# Nanobody substitutions against a RelE/StbE family toxin

The starting design is a 124-residue nanobody (VHH) modelled against a type II toxin-antitoxin mRNA interferase of the RelE/StbE family, from Spirochaetota. All structures and binding effects here come from computation, not experiment.

Target sequence: MTVKKYKINIYPSAEKDLLEIKEYFVNKLKTSPNNLFQKFYDSLDLLEFNPTIHSLVKDTYLNQLGYRMYPIDNFLVFYVIVNDEIQIHRFLYGKRDYLLIL

Starting nanobody: QVQLQESGGGLVQAGGSLRLSCTVSGRISSTLYLGWFRQAAGKGREFVAAMRWSNGKAYHTDSVKGRFTISKDSAKNTMYLQMNSLKPEDTAVYYCAHGEIYTNYDRLEMYENWGQGTQVTVSS

Modelled complex:
């Protein structure tokens, strides 16, 4: 019996979010985002074998779209599961109103 | 700025082994993935293997799984690809490449820096 491994697909919207976070850390905070990004990649290792470990978002609209979310430090990761693929859609600072942005 | 240099290619008989090296110079703290890609004559570059630098977690394409092993020596800023049980279809130019944390590890277009390549030729 083989353990099912889901493919991680970081969407362009999430890539843009991660780049903006990197620029904010380097330019505004004058510090490295490397520790944050290491935690992000560690979380993806867990998702590969446990795609439903995080709850669906409670907002009715986002819930119906299949969005799940989880925190890393002060940030939220938003993803959906489509077939055998985990699509990482957004990586947003947790104090933002993600209902207005998603 | 990250610069990459491959070495260790050559001619080997089928069933033989080679170890490729990729030495990284420059600011390594921005490196999340180091990857190996290969390009056979007349074909596009294809993913072979990648490694997350921080913890050494490895990823291999199915056709090389069990035969190729990616590893690192952090003191030397060097990634290795140990290639065992080589087959003629493994003949290609092998490239190492660097991608940031926000890059999917198996998509070549997301890698920012590339080495010059090293030829591996496997004779029957």
């Amino acid at each position: 019996m083989t353990v099912k491994k889901y493919k991680i697909n970081i969407y362009p919207s999430a890539e843009k979010d991660l780049l903006e976070i990197k620029e904010y850390f380097v330019n505004k905070l004058k510090t490295s985002p490397n520790n944050l990004f290491q935690k992000f990649y560690d979380s993806l290792d867990l998702l590969e074998f446990n795609p439903t470990i995080h709850s669906l978002v409670k907002d009715t609209y986002l819930n119906q779209l299949g969005y799940r979310m989880y925190p890393i430090d002060n940030f939220l990761v938003f993803y959906v599961i489509v077939n055998d693929e985990i699509q990482i859609h957004r990586f947003l600072y947790g104090k933002r109103d993600y209902l207005l942005i998603l | 700025q990250v610069q990459l240099q491959e070495s260790g290619g050559g001619l080997v008989q089928a069933g033989g082994s080679l170890r490729l090296s990729c030495t990284v110079s420059g600011r390594i703290s921005s490196t999340l993935y180091l990857g190996w890609f290969r390009q056979a004559a007349g074909k596009g570059r294809e993913f072979v293997a990648a490694m997350r630098w921080s913890n050494g977690k490895a990823y291999h394409t199915d056709s090389v799984k069990g035969r190729f092993t990616i590893s690192k020596d952090s003191a030397k800023n060097t990634m290795y690809l140990q290639m065992n049980s080589l087959k003629p279809e493994d003949t290609a130019v092998y490239y190492c490449a660097h991608g940031e944390i926000y890059t999917n590890y198996d998509r070549l277009e997301m890698y920012e820096n590339w080495g010059q390549g090293t030829q591996v030729t496997v004779s029957s």

Numbering is sequential along each chain rather than by an antibody scheme. The nanobody lies across a largely helical surface. Its CDR1 meets target Asn34, Gln38 and Tyr41, while CDR2 faces the acidic Asp42, Asp45 and Glu48. CDR3 reaches target Glu15, Lys22, Phe37, Tyr41 and a strand at Ile10.

Each design makes one nanobody substitution in the reference, meaning the best design so far.

## p.Glu100Arg

Consider p.Glu100Arg in CDR3: predicted affinity falls relative to the starting design. Glutamate forms a salt bridge with target Lys22, whereas the arginine design has no reliable pose. Placing a positive charge near that lysine may contribute.

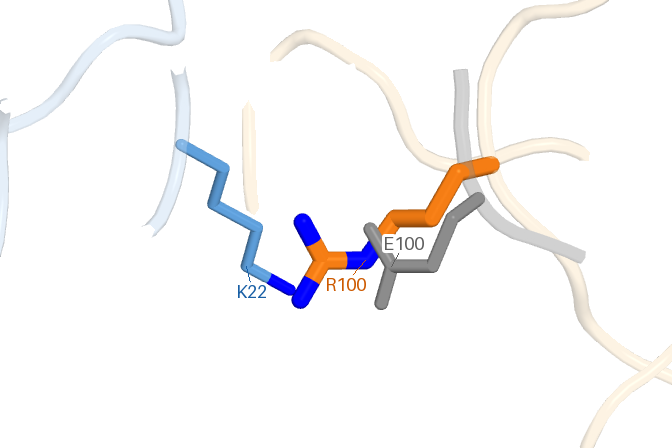
The p.Glu100Arg design is overlaid on the reference pose near Lys22, with the old side chain gray, the new one orange and target residues blue. Dashes in these pictures mark polar contacts in a single prediction; the text counts only contacts that most of the models share.

## p.Tyr33Val

In predicted binding, p.Tyr33Val in CDR1 outperforms the reference. Tyrosine packs against target Tyr41, while valine keeps no steady contact. However, nanobody Ser30 gains a hydrogen bond to target Gln38, and Thr31 now bonds to and packs against target Asn34. Removing the ring may let the loop settle better. This design becomes the reference.

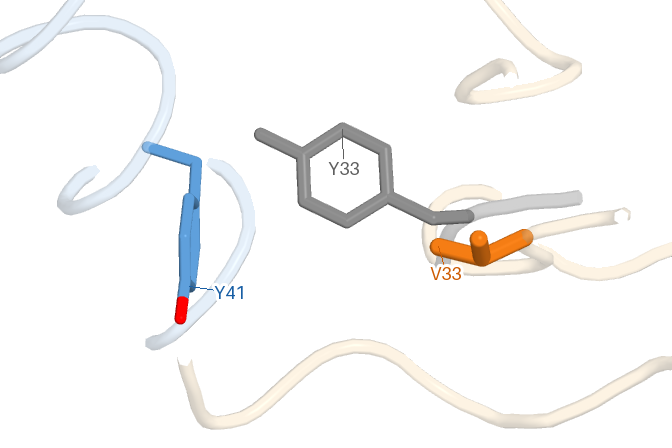
The p.Tyr33Val substitution is shown with target Tyr41.

## p.Ser29Arg

According to the prediction, p.Ser29Arg in CDR1 binds worse than the reference. Serine grazes target Asn34, and arginine only brushes Ser32 and Asn34. Nanobody Ser30 and Thr31 lose contacts with target Gln38, suggesting that the long side chain disturbs its neighbours without finding a partner.

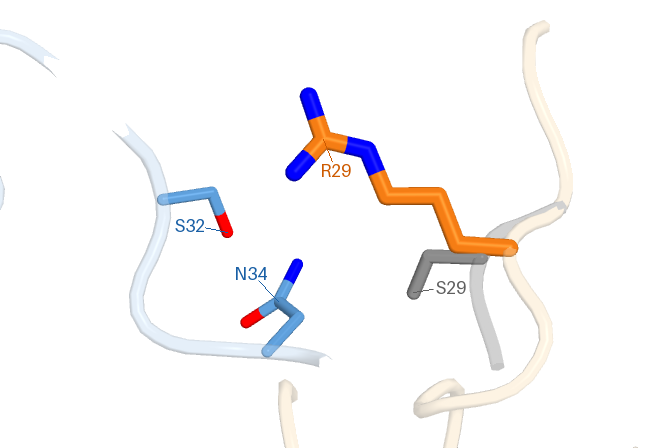
The p.Ser29Arg substitution is shown with target Ser32 and Asn34.

## p.Arg107Lys

With p.Arg107Lys in CDR3, the nanobody is expected to bind less strongly. Both residues form a salt bridge with target Glu15, although nanobody Ser30 loses its bond to target Gln38. Arginine's broader charged group may fit better, but the contacts leave the cause unclear.

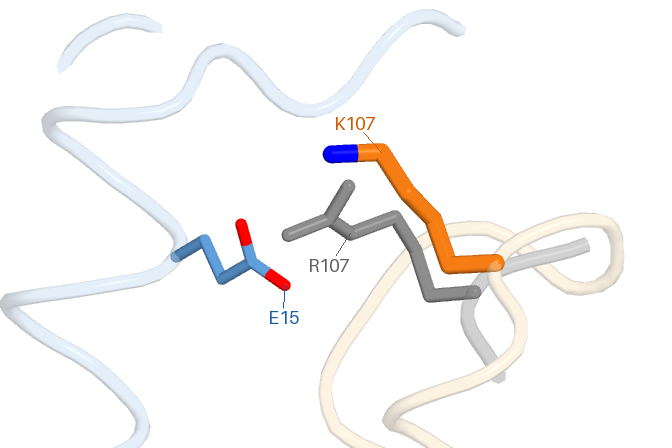
The p.Arg107Lys substitution is shown with target Glu15.

## p.Thr31Ile

For p.Thr31Ile in CDR1, computed affinity is lower. Threonine hydrogen-bonds to target Asn34 and packs against Asn34 and Gln38, while isoleucine only skims them. The pose shifts, trading contacts elsewhere in CDR1 and CDR3. A small hydroxyl-bearing residue probably suits these two amides better than a hydrocarbon.

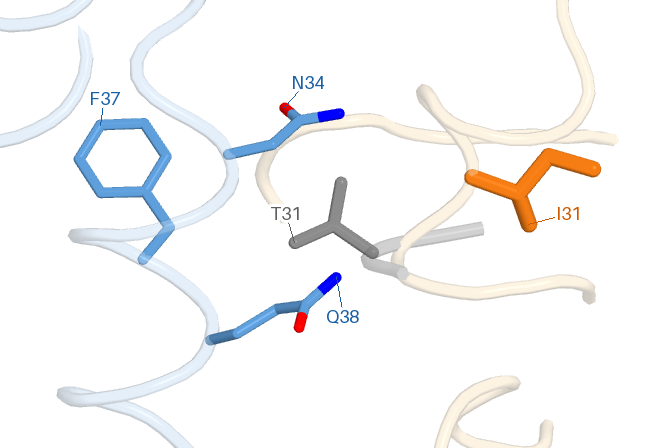
The p.Thr31Ile substitution is shown with target Asn34, Phe37 and Gln38.

## p.Asn104Ala

The modelled binding of p.Asn104Ala in CDR3 falls far short of the reference. Asparagine packs against target Ile10 and hydrogen-bonds to its backbone. Alanine lacks the amide, and no dependable pose emerges, suggesting that this bond anchors the loop to the strand.

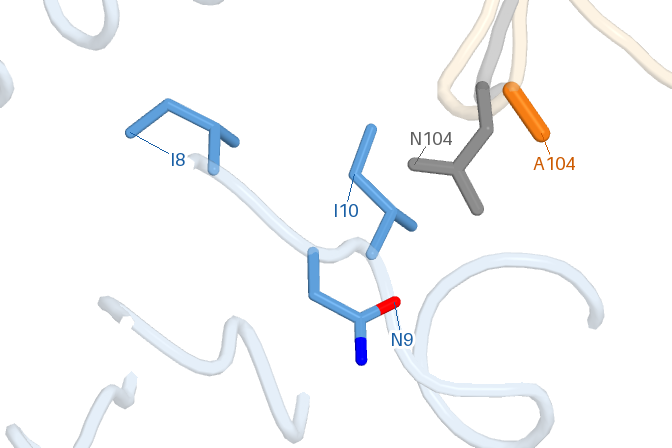
The p.Asn104Ala design is overlaid on the reference pose near target Ile8, Asn9 and Ile10.

## p.Tyr102Val

The prediction has p.Tyr102Val in CDR3 binding far worse. Tyrosine packs against target Leu19 and Phe37, and its backbone hydrogen-bonds to target Tyr41. Valine yields no trustworthy pose. It is hydrophobic too, so its branched shape may be a poor match for the loop or this surface.

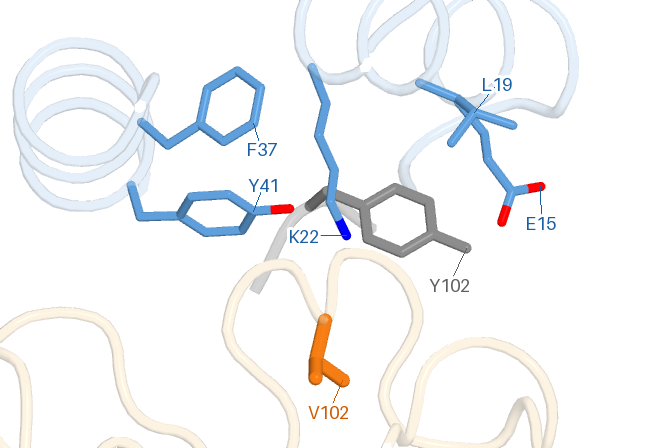
The p.Tyr102Val design is overlaid on the reference pose near target Glu15, Leu19, Lys22, Phe37 and Tyr41.

## p.Asn104Trp

If the nanobody carries p.Asn104Trp, it is predicted to bind much less strongly. Asparagine's contacts with target Ile10 give way to an uncertain pose. A bulky indole probably cannot reproduce the compact amide's fit against the strand backbone.

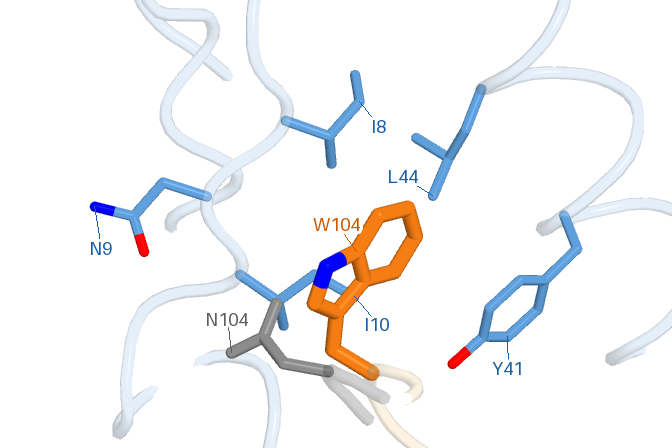
The p.Asn104Trp substitution is shown with target Ile8, Asn9, Ile10, Tyr41 and Leu44.

## p.Tyr105Glu

Consider p.Tyr105Glu in CDR3, where predicted affinity drops. Tyrosine lightly touches target Tyr41, and glutamate has no lasting contact. Other CDR3 residues gain packing, but nanobody Arg52 loses its salt bridge to target Asp42, and Lys57 its packing on target Asp45. Extra negative charge may be unwelcome near this acidic helix.

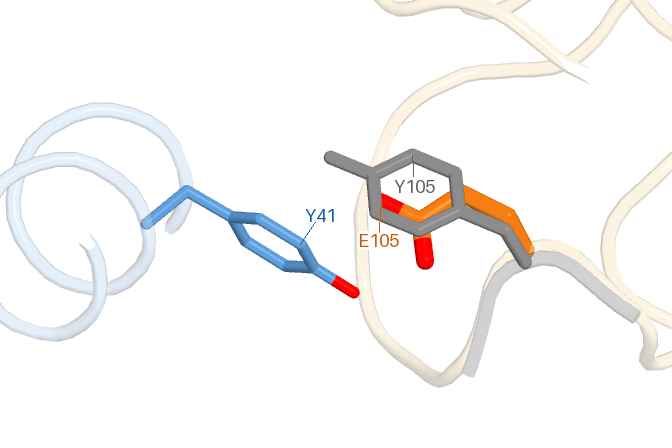
The p.Tyr105Glu substitution is shown with target Tyr41.

## p.Tyr59Ser

In computed binding, p.Tyr59Ser in CDR2 underperforms the reference. Tyrosine grazes target Asp45 and Glu48, while serine holds no steady contact. The pose moves, gaining some contacts but losing those of nanobody Ser30 and Thr31 with target Gln38. The ring may help position the nanobody despite touching little.

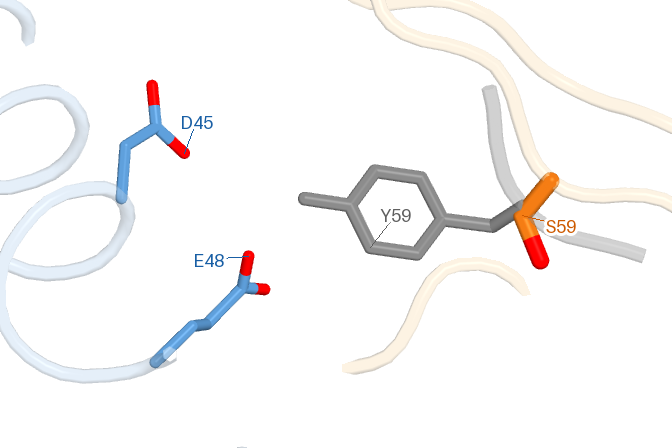
The p.Tyr59Ser substitution is shown with target Asp45 and Glu48.

## p.Lys57Arg

According to the prediction, p.Lys57Arg in CDR2 binds worse. Both residues form salt bridges with target Asp45 and Glu48, but arginine loses the packing on Asp45 and approaches target Lys5, where repulsion is plausible. In CDR1, Leu32 gains packing while Ser30 and Thr31 lose hydrogen bonds.

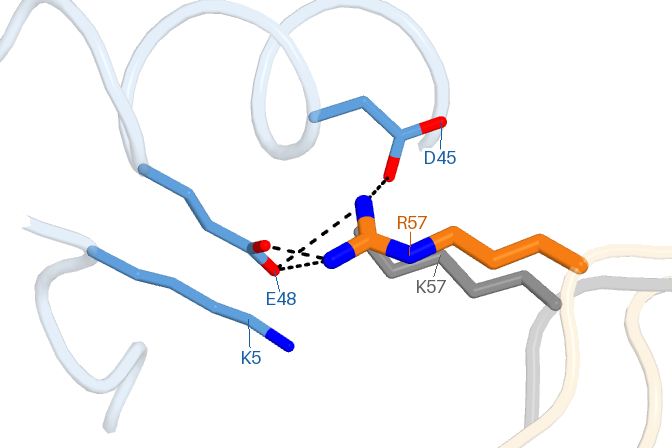
The p.Lys57Arg substitution is shown with target Lys5, Asp45 and Glu48.

## p.Arg52Lys

With p.Arg52Lys in CDR2, the nanobody is expected to bind far less strongly. Arginine bridges target Asp42 and Asp45, whereas lysine gives no reliable pose. Charge alone seems insufficient, perhaps because the wide guanidinium group can engage both carboxylates at once.

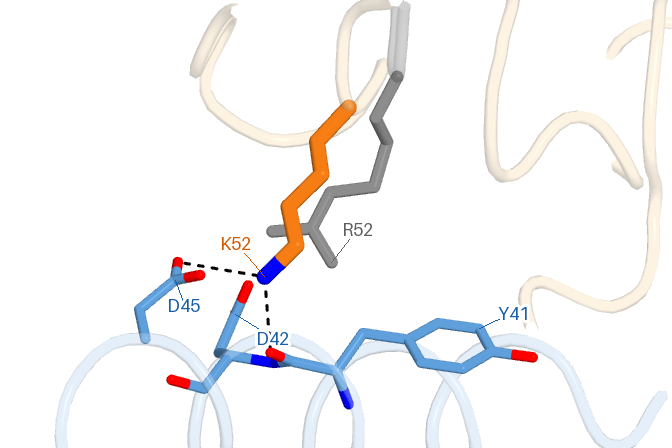
The p.Arg52Lys substitution is shown with target Tyr41, Asp42 and Asp45.

## p.Asn104Ser

For p.Asn104Ser, modelled affinity is sharply reduced, and the model cannot place the nanobody with confidence. Serine can form hydrogen bonds but may be too short to reach the backbone of target Ile10 as asparagine does. Together with alanine and tryptophan, it points to a need for both reach and amide geometry.

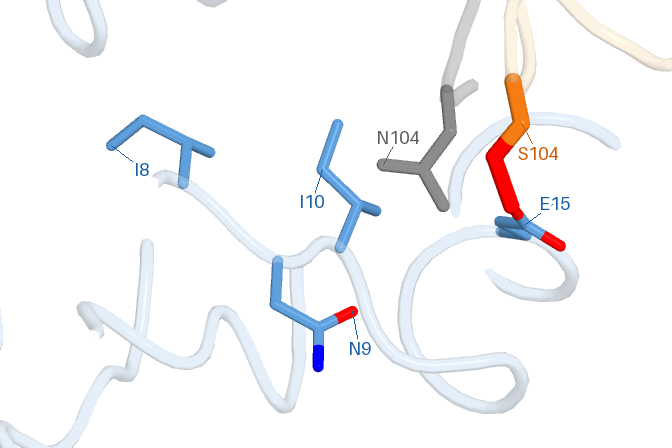
The p.Asn104Ser substitution is shown with target Ile8, Asn9, Ile10 and Glu15.

## p.Arg52Phe

The predicted binding of p.Arg52Phe trails the reference by a wide margin, with no dependable pose. An uncharged ring cannot replace the salt bridges to target Asp42 and Asp45. Like the lysine result, this suggests a specific need for arginine.

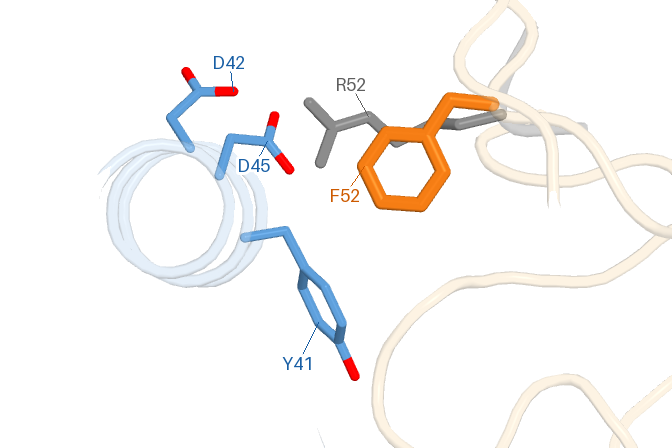
The p.Arg52Phe design is overlaid on the reference pose near target Tyr41, Asp42 and Asp45.

## p.Thr103Gln

The model predicts that p.Thr103Gln in CDR3 binds far worse. Threonine packs against and hydrogen-bonds to target Glu15, while its backbone bonds to target Tyr41. Glutamine leaves the pose unresolved. Although polar, it may be too long to sit between these partners.

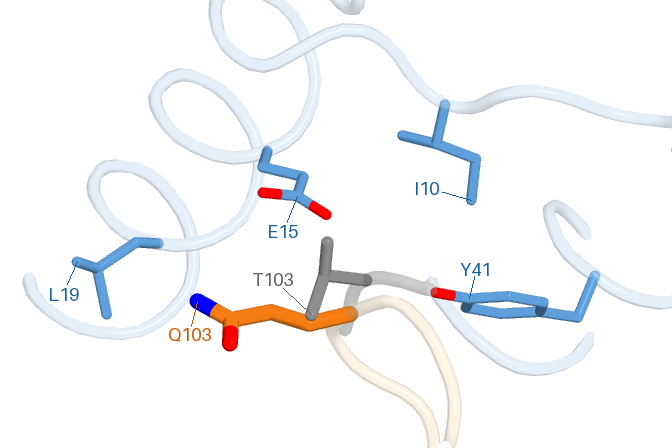
The p.Thr103Gln substitution is shown with target Ile10, Glu15, Leu19 and Tyr41.

## p.Glu100Val

If the nanobody carries p.Glu100Val, predicted binding is much weaker and the pose uncertain. In this reference glutamate merely brushes target Asn34, so direct contacts do not explain the drop. Since arginine also fares poorly, negative charge near target Lys22 or support for the loop may matter.

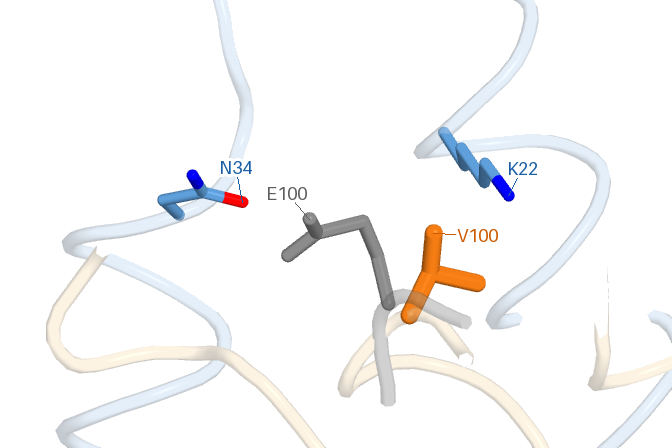
The p.Glu100Val design is overlaid on the reference pose near target Lys22 and Asn34.

## p.Thr103Lys

Consider p.Thr103Lys: computed affinity falls steeply. Lysine could in principle pair with target Glu15, threonine's hydrogen-bond partner, yet no credible pose appears. As with glutamine, the site seems to prefer a short side chain.

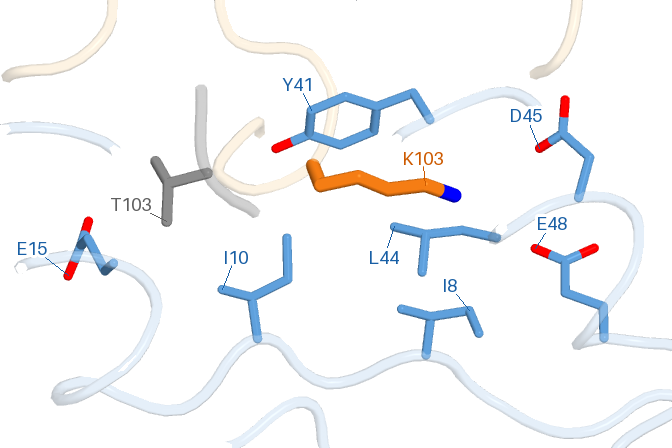
The p.Thr103Lys design is overlaid on the reference pose near target Ile10, Glu15 and Tyr41.

## p.Tyr102Pro

In predicted binding, p.Tyr102Pro far outperforms the reference. Tyrosine packs against target Leu19 and Phe37, with a backbone bond to Tyr41. Proline gives up that bond but nestles against target Leu18, Phe37, Phe40 and Tyr41. Nanobody Leu32 gains packing on target Phe37, while Ser30 and Thr31 exchange earlier contacts for backbone bonds to target Asn34.

Proline's ring restricts the backbone as valine cannot, and may hold the loop in a shape that fits this hydrophobic patch. This design becomes the reference.

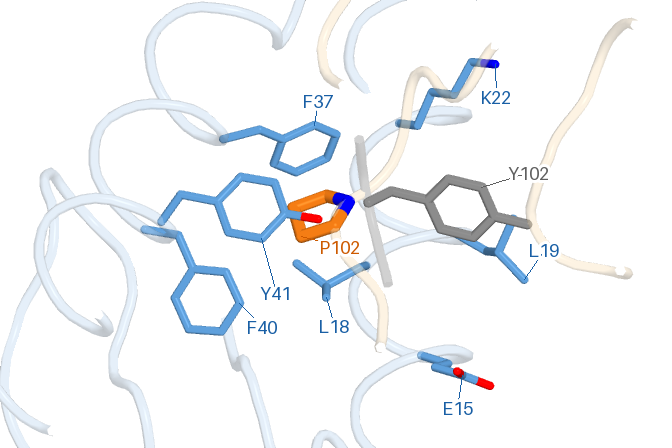
The p.Tyr102Pro substitution is shown with target Glu15, Leu18, Leu19, Lys22, Phe37, Phe40 and Tyr41.

## The final design

The best design combines p.Tyr33Val and p.Tyr102Pro. It has a confidently modelled interface and is predicted to bind far better than the starting nanobody.

Final nanobody: QVQLQESGGGLVQAGGSLRLSCTVSGRISSTLVLGWFRQAAGKGREFVAAMRWSNGKAYHTDSVKGRFTISKDSAKNTMYLQMNSLKPEDTAVYYCAHGEIPTNYDRLEMYENWGQGTQVTVSS

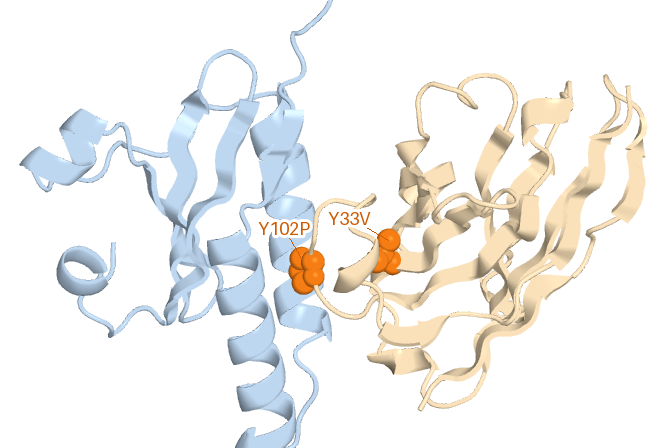
The final complex shows the target in pale blue, the nanobody in pale orange and the side chains that differ from the start as orange spheres.

## What this target wants from a binder

The predictions favor a hydrophobic centre surrounded by closely matched polar contacts. Nanobody Pro102, flanked by Ile101 and Leu32, covers target Leu18, Leu19, Phe37, Phe40 and Tyr41. Beside it, the short, hydroxyl-bearing Thr103 bonds to target Glu15, and the amide of Asn104 engages the target strand at Asn9 and Ile10.

The acidic target helix is best met by arginine at nanobody position 52, for Asp42 and Asp45, and lysine at 57, for Asp45 and Glu48. Nanobody Arg107 pairs with target Glu15, and Glu100 and Glu112 with target Lys22. In CDR1, the models prefer serine at 29, threonine at 31 and valine over tyrosine at 33.

The predictions argue against long side chains at nanobody position 103, valine at 102, replacing Arg52, Glu100 or Asn104, and treating lysine and arginine as interchangeable. They also favor keeping nanobody Tyr59 and Tyr105, since even a residue that touches the target lightly may support the fit.